Interviewer: The target is the anti-sigma F factor antagonist from Bacillota, possibly a single domain of it: MNYKEERPMSLTYEIKHRNMVVRLDAEIDHHHAEEIRDKLDQLIDMNSIKVLIFDFSNTVFMDSSGIGVIMGRYRKMKQMGGDVGLIHVNDHIQRVLKLSGIYRLVKNYESIQDAIKRLV

The starting design is an 87-residue minibinder: SRDARDEERREIVDEMISFLRDLVDEFRRAKASGDLTAERARRLRRQFSFVYSFYRNNYYPELRKSDDSSLHRAIERLRAEFEELSQ

Co-folded model of the target and the binder:
Amino acid sequence: MNYKEERPMSLTYEIKHRNMVVRLDAEIDHHHAEEIRDKLDQLIDMNSIKVLIFDFSNTVFMDSSGIGVIMGRYRKMKQMGGDVGLIHVNDHIQRVLKLSGIYRLVKNYESIQDAIKRLV
Amino acid sequence: SRDARDEERREIVDEMISFLRDLVDEFRRAKASGDLTAERARRLRRQFSFVYSFYRNNYYPELRKSDDSSLHRAIERLRAEFEELSQ
């Protein structure tokens, strides 16, 4: 393994009982979106994730690529019989998500506990 | 109904105007205070471009068919203002 070859700088995550919480990086753009997508799909498949929660506490920018990551993971999770939730959506990201119409499919929750309670 | 969809559309465009205004204000304040790093400027430009393009692609076509020209003019004024600031 090469320490300097590639370094994912776009997310951290925690998995417990097939629930995965992903904390996204400060910016989600075209380059980071592909990396995030590939990593999340790997983790979802390897761990048979049932509930995926996106944590935006550190995120300050998102464009159509970031919306695509969320929408794509929503479709994947639904095909697997699971679900997706959002937490810690600040005002800036809320405005982006609202414009996109994503809230017709995915909901914002007060906390990880609230999201798990309502999605399970 | 059509009236409900028209009202929802106008509410979203009003939110877009508010969002674009806040981005202009943030850029102006950061530039004036010396807090406008290259990274911050790039983020603001990208966010403005996203909201503006989203409006042009998804809302402007319907707006130009009606008497909602004032909303379009407000958005174009914000675009011009942002371009001047970010030169």
């Amino acid at each position: 393994m090469n320490y300097k070859e590639e370094r994912p700088m776009s997310l951290t995550y925690e998995i417990k009982h097939r629930n995965m919480v992903v904390r996204l990086d400060a910016e989600i753009d075209h380059h980071h979106a592909e990396e995030i997508r590939d990593k999340l799909d790997q983790l979802i498949d390897m761990n048979s994730i049932k509930v995926l929660i996106f944590d935006f506490s550190n995120t300050v920018f998102m464009d159509s690529s970031g919306i695509g990551v969320i929408m794509g993971r929503y479709r994947k999770m639904k095909q697997m019989g699971g679900d997706v939730g959002l937490i810690h959506v600040n005002d800036h990201i809320q405005r982006v998500l609202k414009l996109s119409g994503i809230y017709r499919l995915v909901k914002n929750y007060e906390s990880i506990q609230d999201a798990i309670k309502r999605l399970v | 109904s059509r009236d409900a969809r028209d009202e929802e559309r106008r509410e979203i465009v009003d939110e877009m105007i508010s969002f674009l205004r806040d981005l202009v204000d943030e850029f102006r304040r950061a530039k004036a205070s010396g807090d406008l790093t290259a990274e911050r400027a790039r983020r603001l430009r990208r966010q403005f471009s996203f909201v503006y393009s989203f409006y042009r692609n998804n809302y402007y076509p319907e707006l130009r068919k009606s008497d909602d020209s004032s909303l379009h003019r407000a958005i174009e004024r914000l675009r011009a203002e942002f371009e001047e600031l970010s030169q």

Where do they meet?

Designer: The binder's first helix lays F19 against the target's H92, R95, V96 and L99, while E15 and D22 form salt bridges with target R95. Its second helix covers target V60 through S64, reaches L99, and pairs arginines with the target's acidic loop residues E27 and D29. All structures and binding outcomes here are computed, not measured. Each candidate is compared with the baseline, the best design so far.

Interviewer: How would binding shift if the binder took on Q47R?

Designer: It would likely weaken. Binder Q47 rests against target F61 and H92 and hydrogen-bonds to the histidine. With the longer, charged arginine, no reliable pose emerges, so its contacts are unknown.

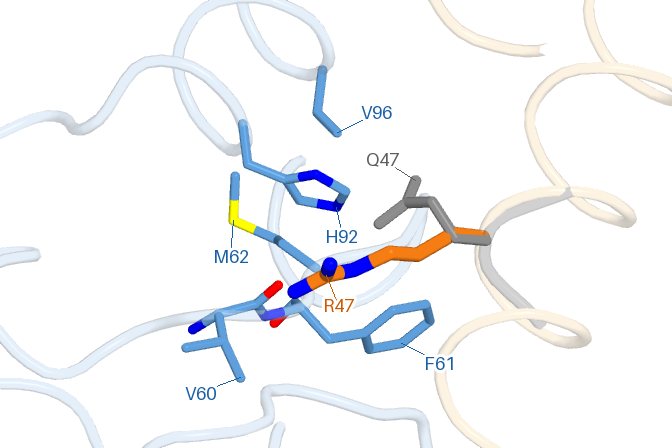
Q47R laid onto the earlier pose near target F61 and H92, with the old side chain gray, the new one orange and target residues blue. Each close-up shows one of several predicted models, with close polar atoms joined by dashes; only those that persist from model to model count as bonds in the text.

Interviewer: Where does F19L stand relative to the baseline?

Designer: Behind it, in the prediction. The binder's phenylalanine spans target H92, R95, V96 and L99. Leucine is also hydrophobic but may be too small to cover that patch, though the complex is too uncertain to tell.

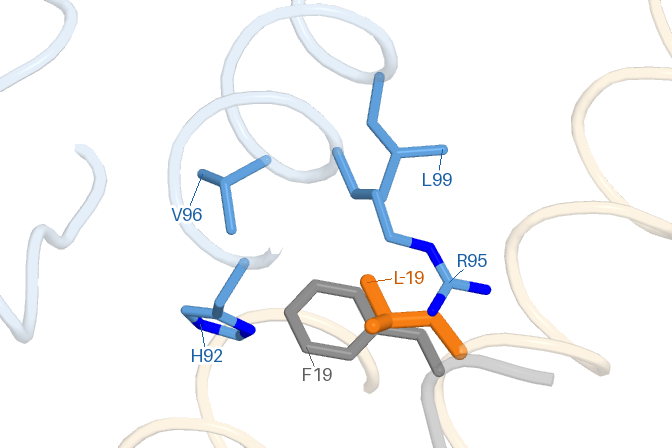
F19L beside target H92, R95, V96 and L99.

Interviewer: With F54V, is binding tightened or loosened?

Designer: Tightened a great deal, by the model's account. In the binder's second helix, F54 lies against target L99 and S100, whereas valine only grazes L99. The contacts alone don't explain the gain, but the ring may be too bulky for the helix to settle well. F54V joins the baseline.

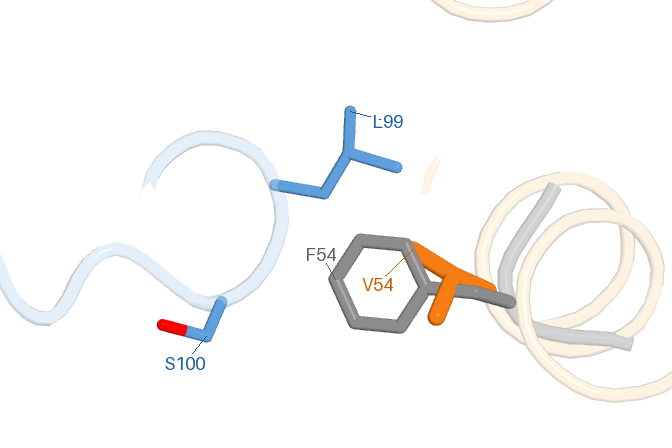
F54V next to target L99 and S100.

Interviewer: Up, down or flat: what does F19L do on that background?

Designer: Predicted binding goes sharply down. The ring's packing around target R95 and V96 again gives way to an uncertain pose, so valine at binder position 54 doesn't make up for its loss.

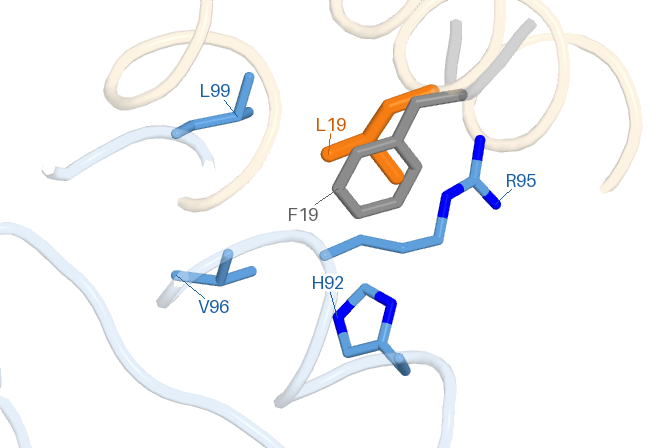
F19L with target H92, R95, V96 and L99.

Interviewer: Is Q47R now enhancing, neutral or detrimental?

Designer: Strongly detrimental to computed affinity. Glutamine has its place against target F61 and H92, while the arginine variant cannot be docked with any assurance. The cause remains unclear.

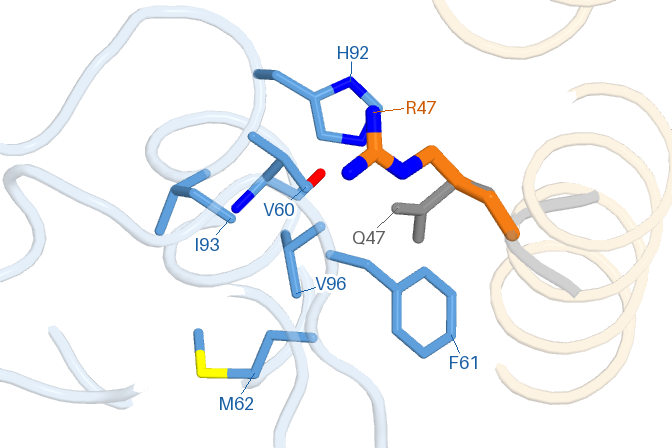
Q47R overlaid on the earlier design's pose, near target F61, M62 and H92.

Interviewer: Is it fair to say that M16I outperforms the baseline?

Designer: Yes, it is predicted to, by a wide margin. Both side chains touch target L99 from the binder's first helix. With isoleucine, binder E15 and V54 also close against L99, and F50 reaches target I67. The stiffer, branched side chain may seat both helices more snugly. M16I is carried forward.

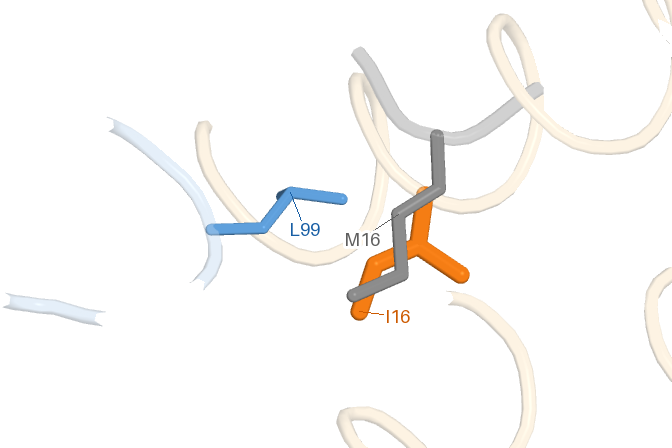
M16I against target L99.

Interviewer: What would Q47R do to binding with I16 in place?

Designer: It would probably weaken it. Arginine keeps the hydrogen bond to target H92, but trades glutamine's bond to the M62 backbone for one to the V60 backbone and leaves F61. Binder R43 loses target E27 and F61, and binder R46 switches from target D63 to D29. A further arginine may unsettle its charged neighbours.

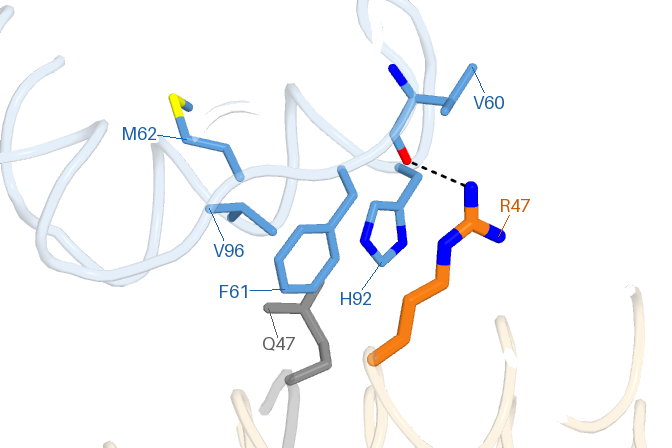
Q47R among target V60, F61, M62 and H92.

Interviewer: How does Q47V+F50I compare with the baseline?

Designer: It is modelled far behind, with no dependable pose. Valine cannot make glutamine's side-chain hydrogen bonds, and isoleucine lacks the broad ring that binder F50 sets against target D63, S64, I67 and V96. Either loss could be responsible.

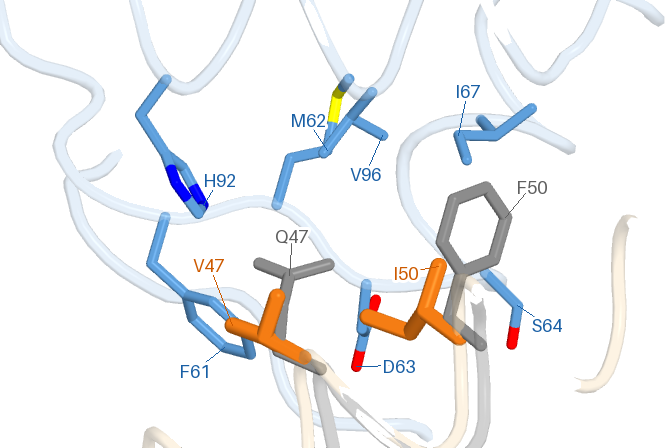
Q47V+F50I near target F61, D63, S64, I67, H92 and V96.

Interviewer: Does F19L+E39Y tighten or loosen binding?

Designer: It loosens it greatly, going by the prediction. Tyrosine removes a negative charge near target E27, which might seem helpful, but leucine removes the ring lying on the target's R95 helix. The pose is unresolved, and E39Y's own effect can't be separated out.

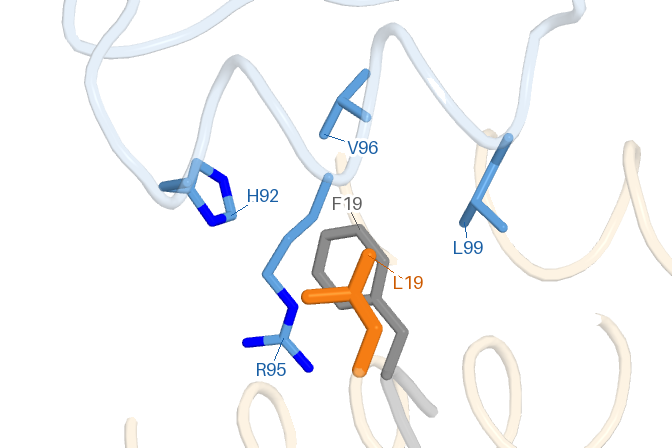
The F19L edit beside target H92, R95, V96 and L99.

Interviewer: Is F19Y+R46L up, down or flat?

Designer: Far down in computed binding. Tyrosine keeps target R95 and L99 but loses H92 and V96, perhaps because its hydroxyl fits poorly. Leucine still touches target F61 but gives up arginine's salt bridges to E27 and D63. Binder R43's bridge to E27 and Q47's bond to the target backbone also go. Neither edit can be blamed alone.

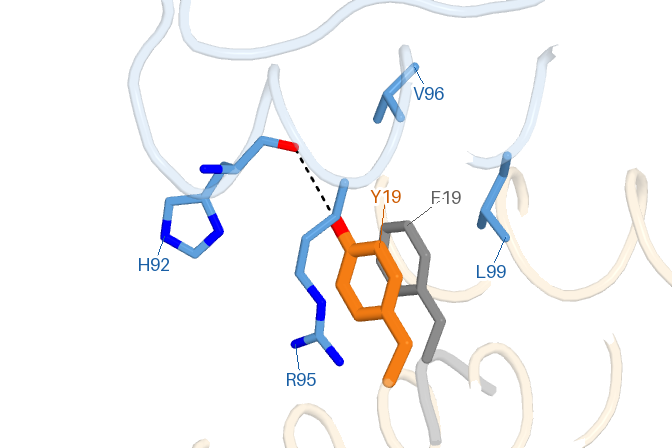
The F19Y edit with target H92, R95, V96 and L99.

Interviewer: How would you classify the reversal V54F?

Designer: Very detrimental to predicted affinity. The ring regains target S100 alongside L99, but binder E15 leaves L99 and Q47 loses its bond to the target's M62 backbone. That supports the idea that bulk here disturbs the fit elsewhere.

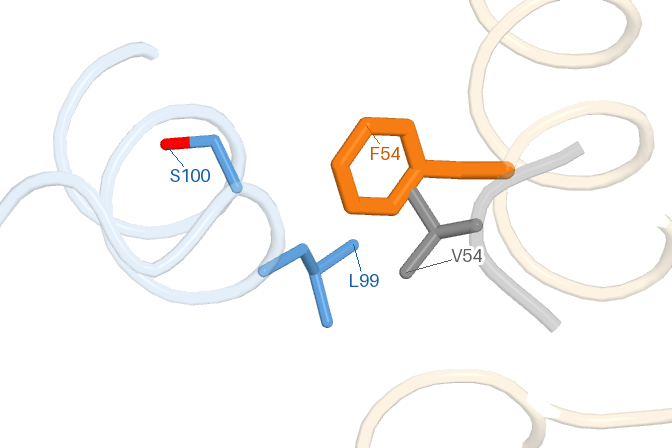
V54F beside target L99 and S100.

Interviewer: Does F19L alone outperform the current baseline?

Designer: No, it is expected to bind far more weakly. Leucine holds only target R95, leaving H92, V96 and L99, and binder V54 slips off L99 too. A new hydrogen bond from binder S18 to R95 apparently cannot replace that packing.

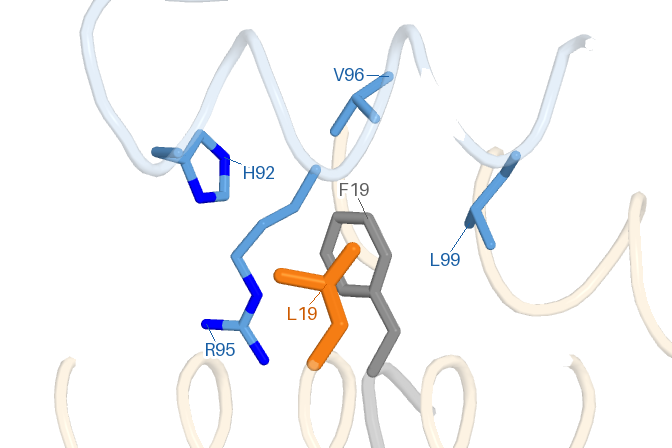
F19L near target H92, R95, V96 and L99.

Interviewer: How would binding respond to Q47L?

Designer: It would likely weaken a lot. Leucine still lies against target F61 and H92, but cannot hydrogen-bond to H92 or the M62 backbone. Binder F19 also loses H92, and V54 loses L99. Hydrophobic contact alone seems insufficient at this position.

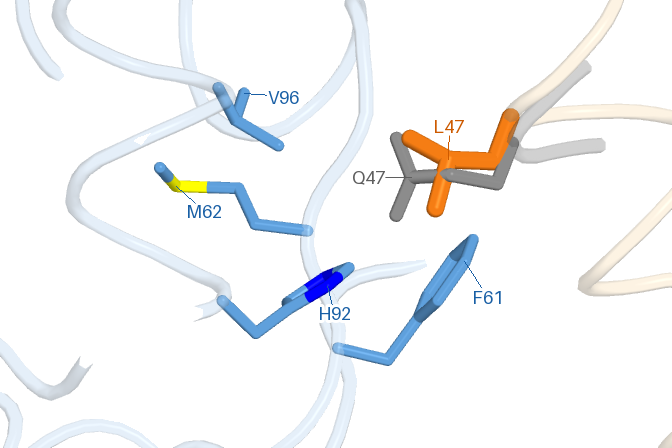
Q47L among target F61, M62, H92 and V96.

Interviewer: Where does R43I+Q47Y stand?

Designer: Ahead of the baseline in predicted binding. Isoleucine exchanges arginine's salt bridge to target E27 and contact with F61 for packing against E27 and V60. Tyrosine drops glutamine's hydrogen bonds but makes one to the target's V60 backbone, and spreads over V60, F61, H92 and V96. Binder E15 gains a salt bridge to target K98, although R46 loses D63 and F50 loses I67. A broad ring with a polar tip plausibly suits this spot, but the credit belongs to the pair. Both edits enter the baseline.

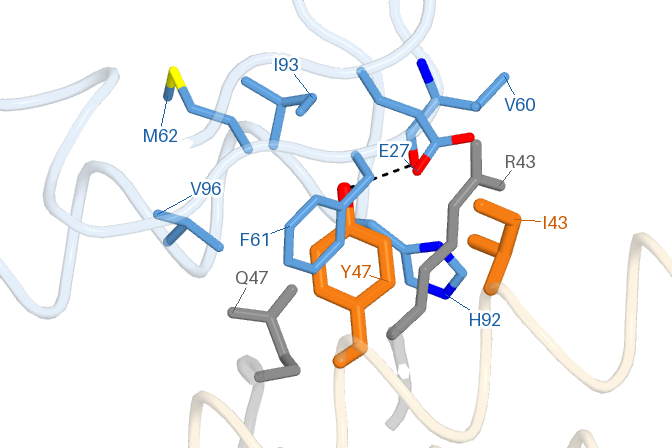
R43I+Q47Y with target E27, V60, F61, H92 and V96.

Interviewer: Is binding tighter or looser with F19L+Y47R?

Designer: Seemingly neither, as modelled. Leucine touches only target R95. Arginine keeps the V60 backbone bond and the H92 contact but sheds the rest of tyrosine's packing. Binder E15 also loses target K98, and binder E26 its bond to H92. The contacts don't explain why these losses cost so little here. The baseline stays.

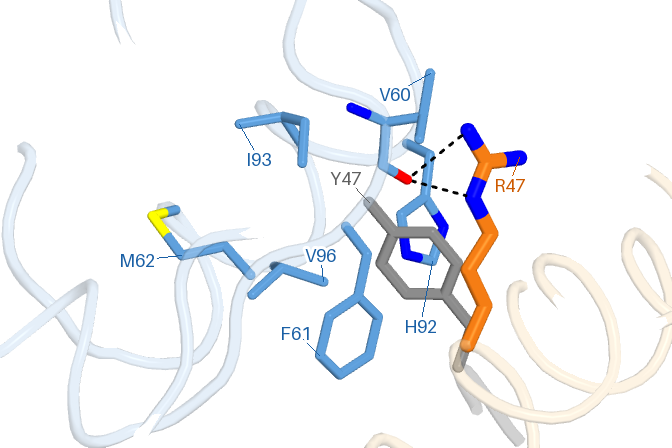
The Y47R edit near target V60, F61, H92 and V96.

Interviewer: And E39L: up, down or flat?

Designer: Flat, in the prediction. Binder E39 sits near the like-charged target E27, and leucine makes no lasting contact with the target. Any repulsion there seems to matter little, and the edit is not kept.

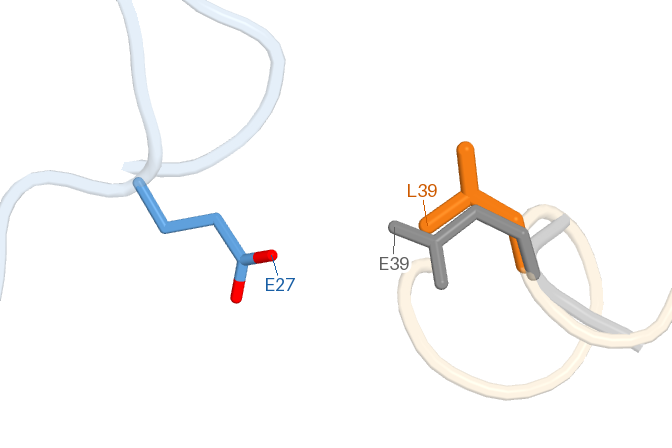
E39L near target E27.

Interviewer: Which design is best overall?

Designer: The one carrying M16I+R43I+Q47Y+F54V. It has a confidently modelled interface and is predicted to bind far better than the start. Its sequence is: SRDARDEERREIVDEIISFLRDLVDEFRRAKASGDLTAERARILRRYFSFVYSVYRNNYYPELRKSDDSSLHRAIERLRAEFEELSQ

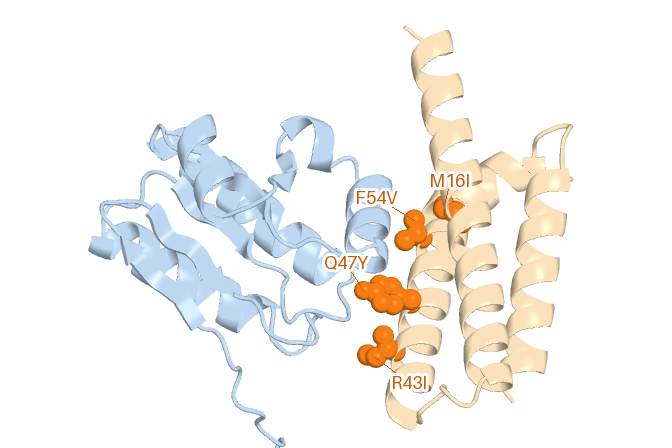
The final complex, with the target pale blue, the binder pale orange and side chains that differ from the start as orange spheres.

Interviewer: What does this target want from a binder?

Designer: The predictions favor a hydrophobic centre built on binder F19, Y47 and F50, covering target F61, H92, V96 and L99. Beside L99, they prefer compact, branched side chains at binder positions 16 and 54. Position 47 does best when it both packs and hydrogen-bonds, as glutamine does, or tyrosine together with I43.

Around that centre, the best design matches charges: binder E8, E15 and D22 meet target R104, K98 and R95, while binder R42 and R46 face the acidic loop at E27 and D29. None of those pairings is tested in isolation.

The predictions argue against a bulky ring at binder position 54 and a plain aliphatic side chain at 47. Leucine at 19 and arginine at 47 are also best avoided, since each loses ground alone, even though together they hold level on the final background. Removing the charge at 39 brings no evident gain.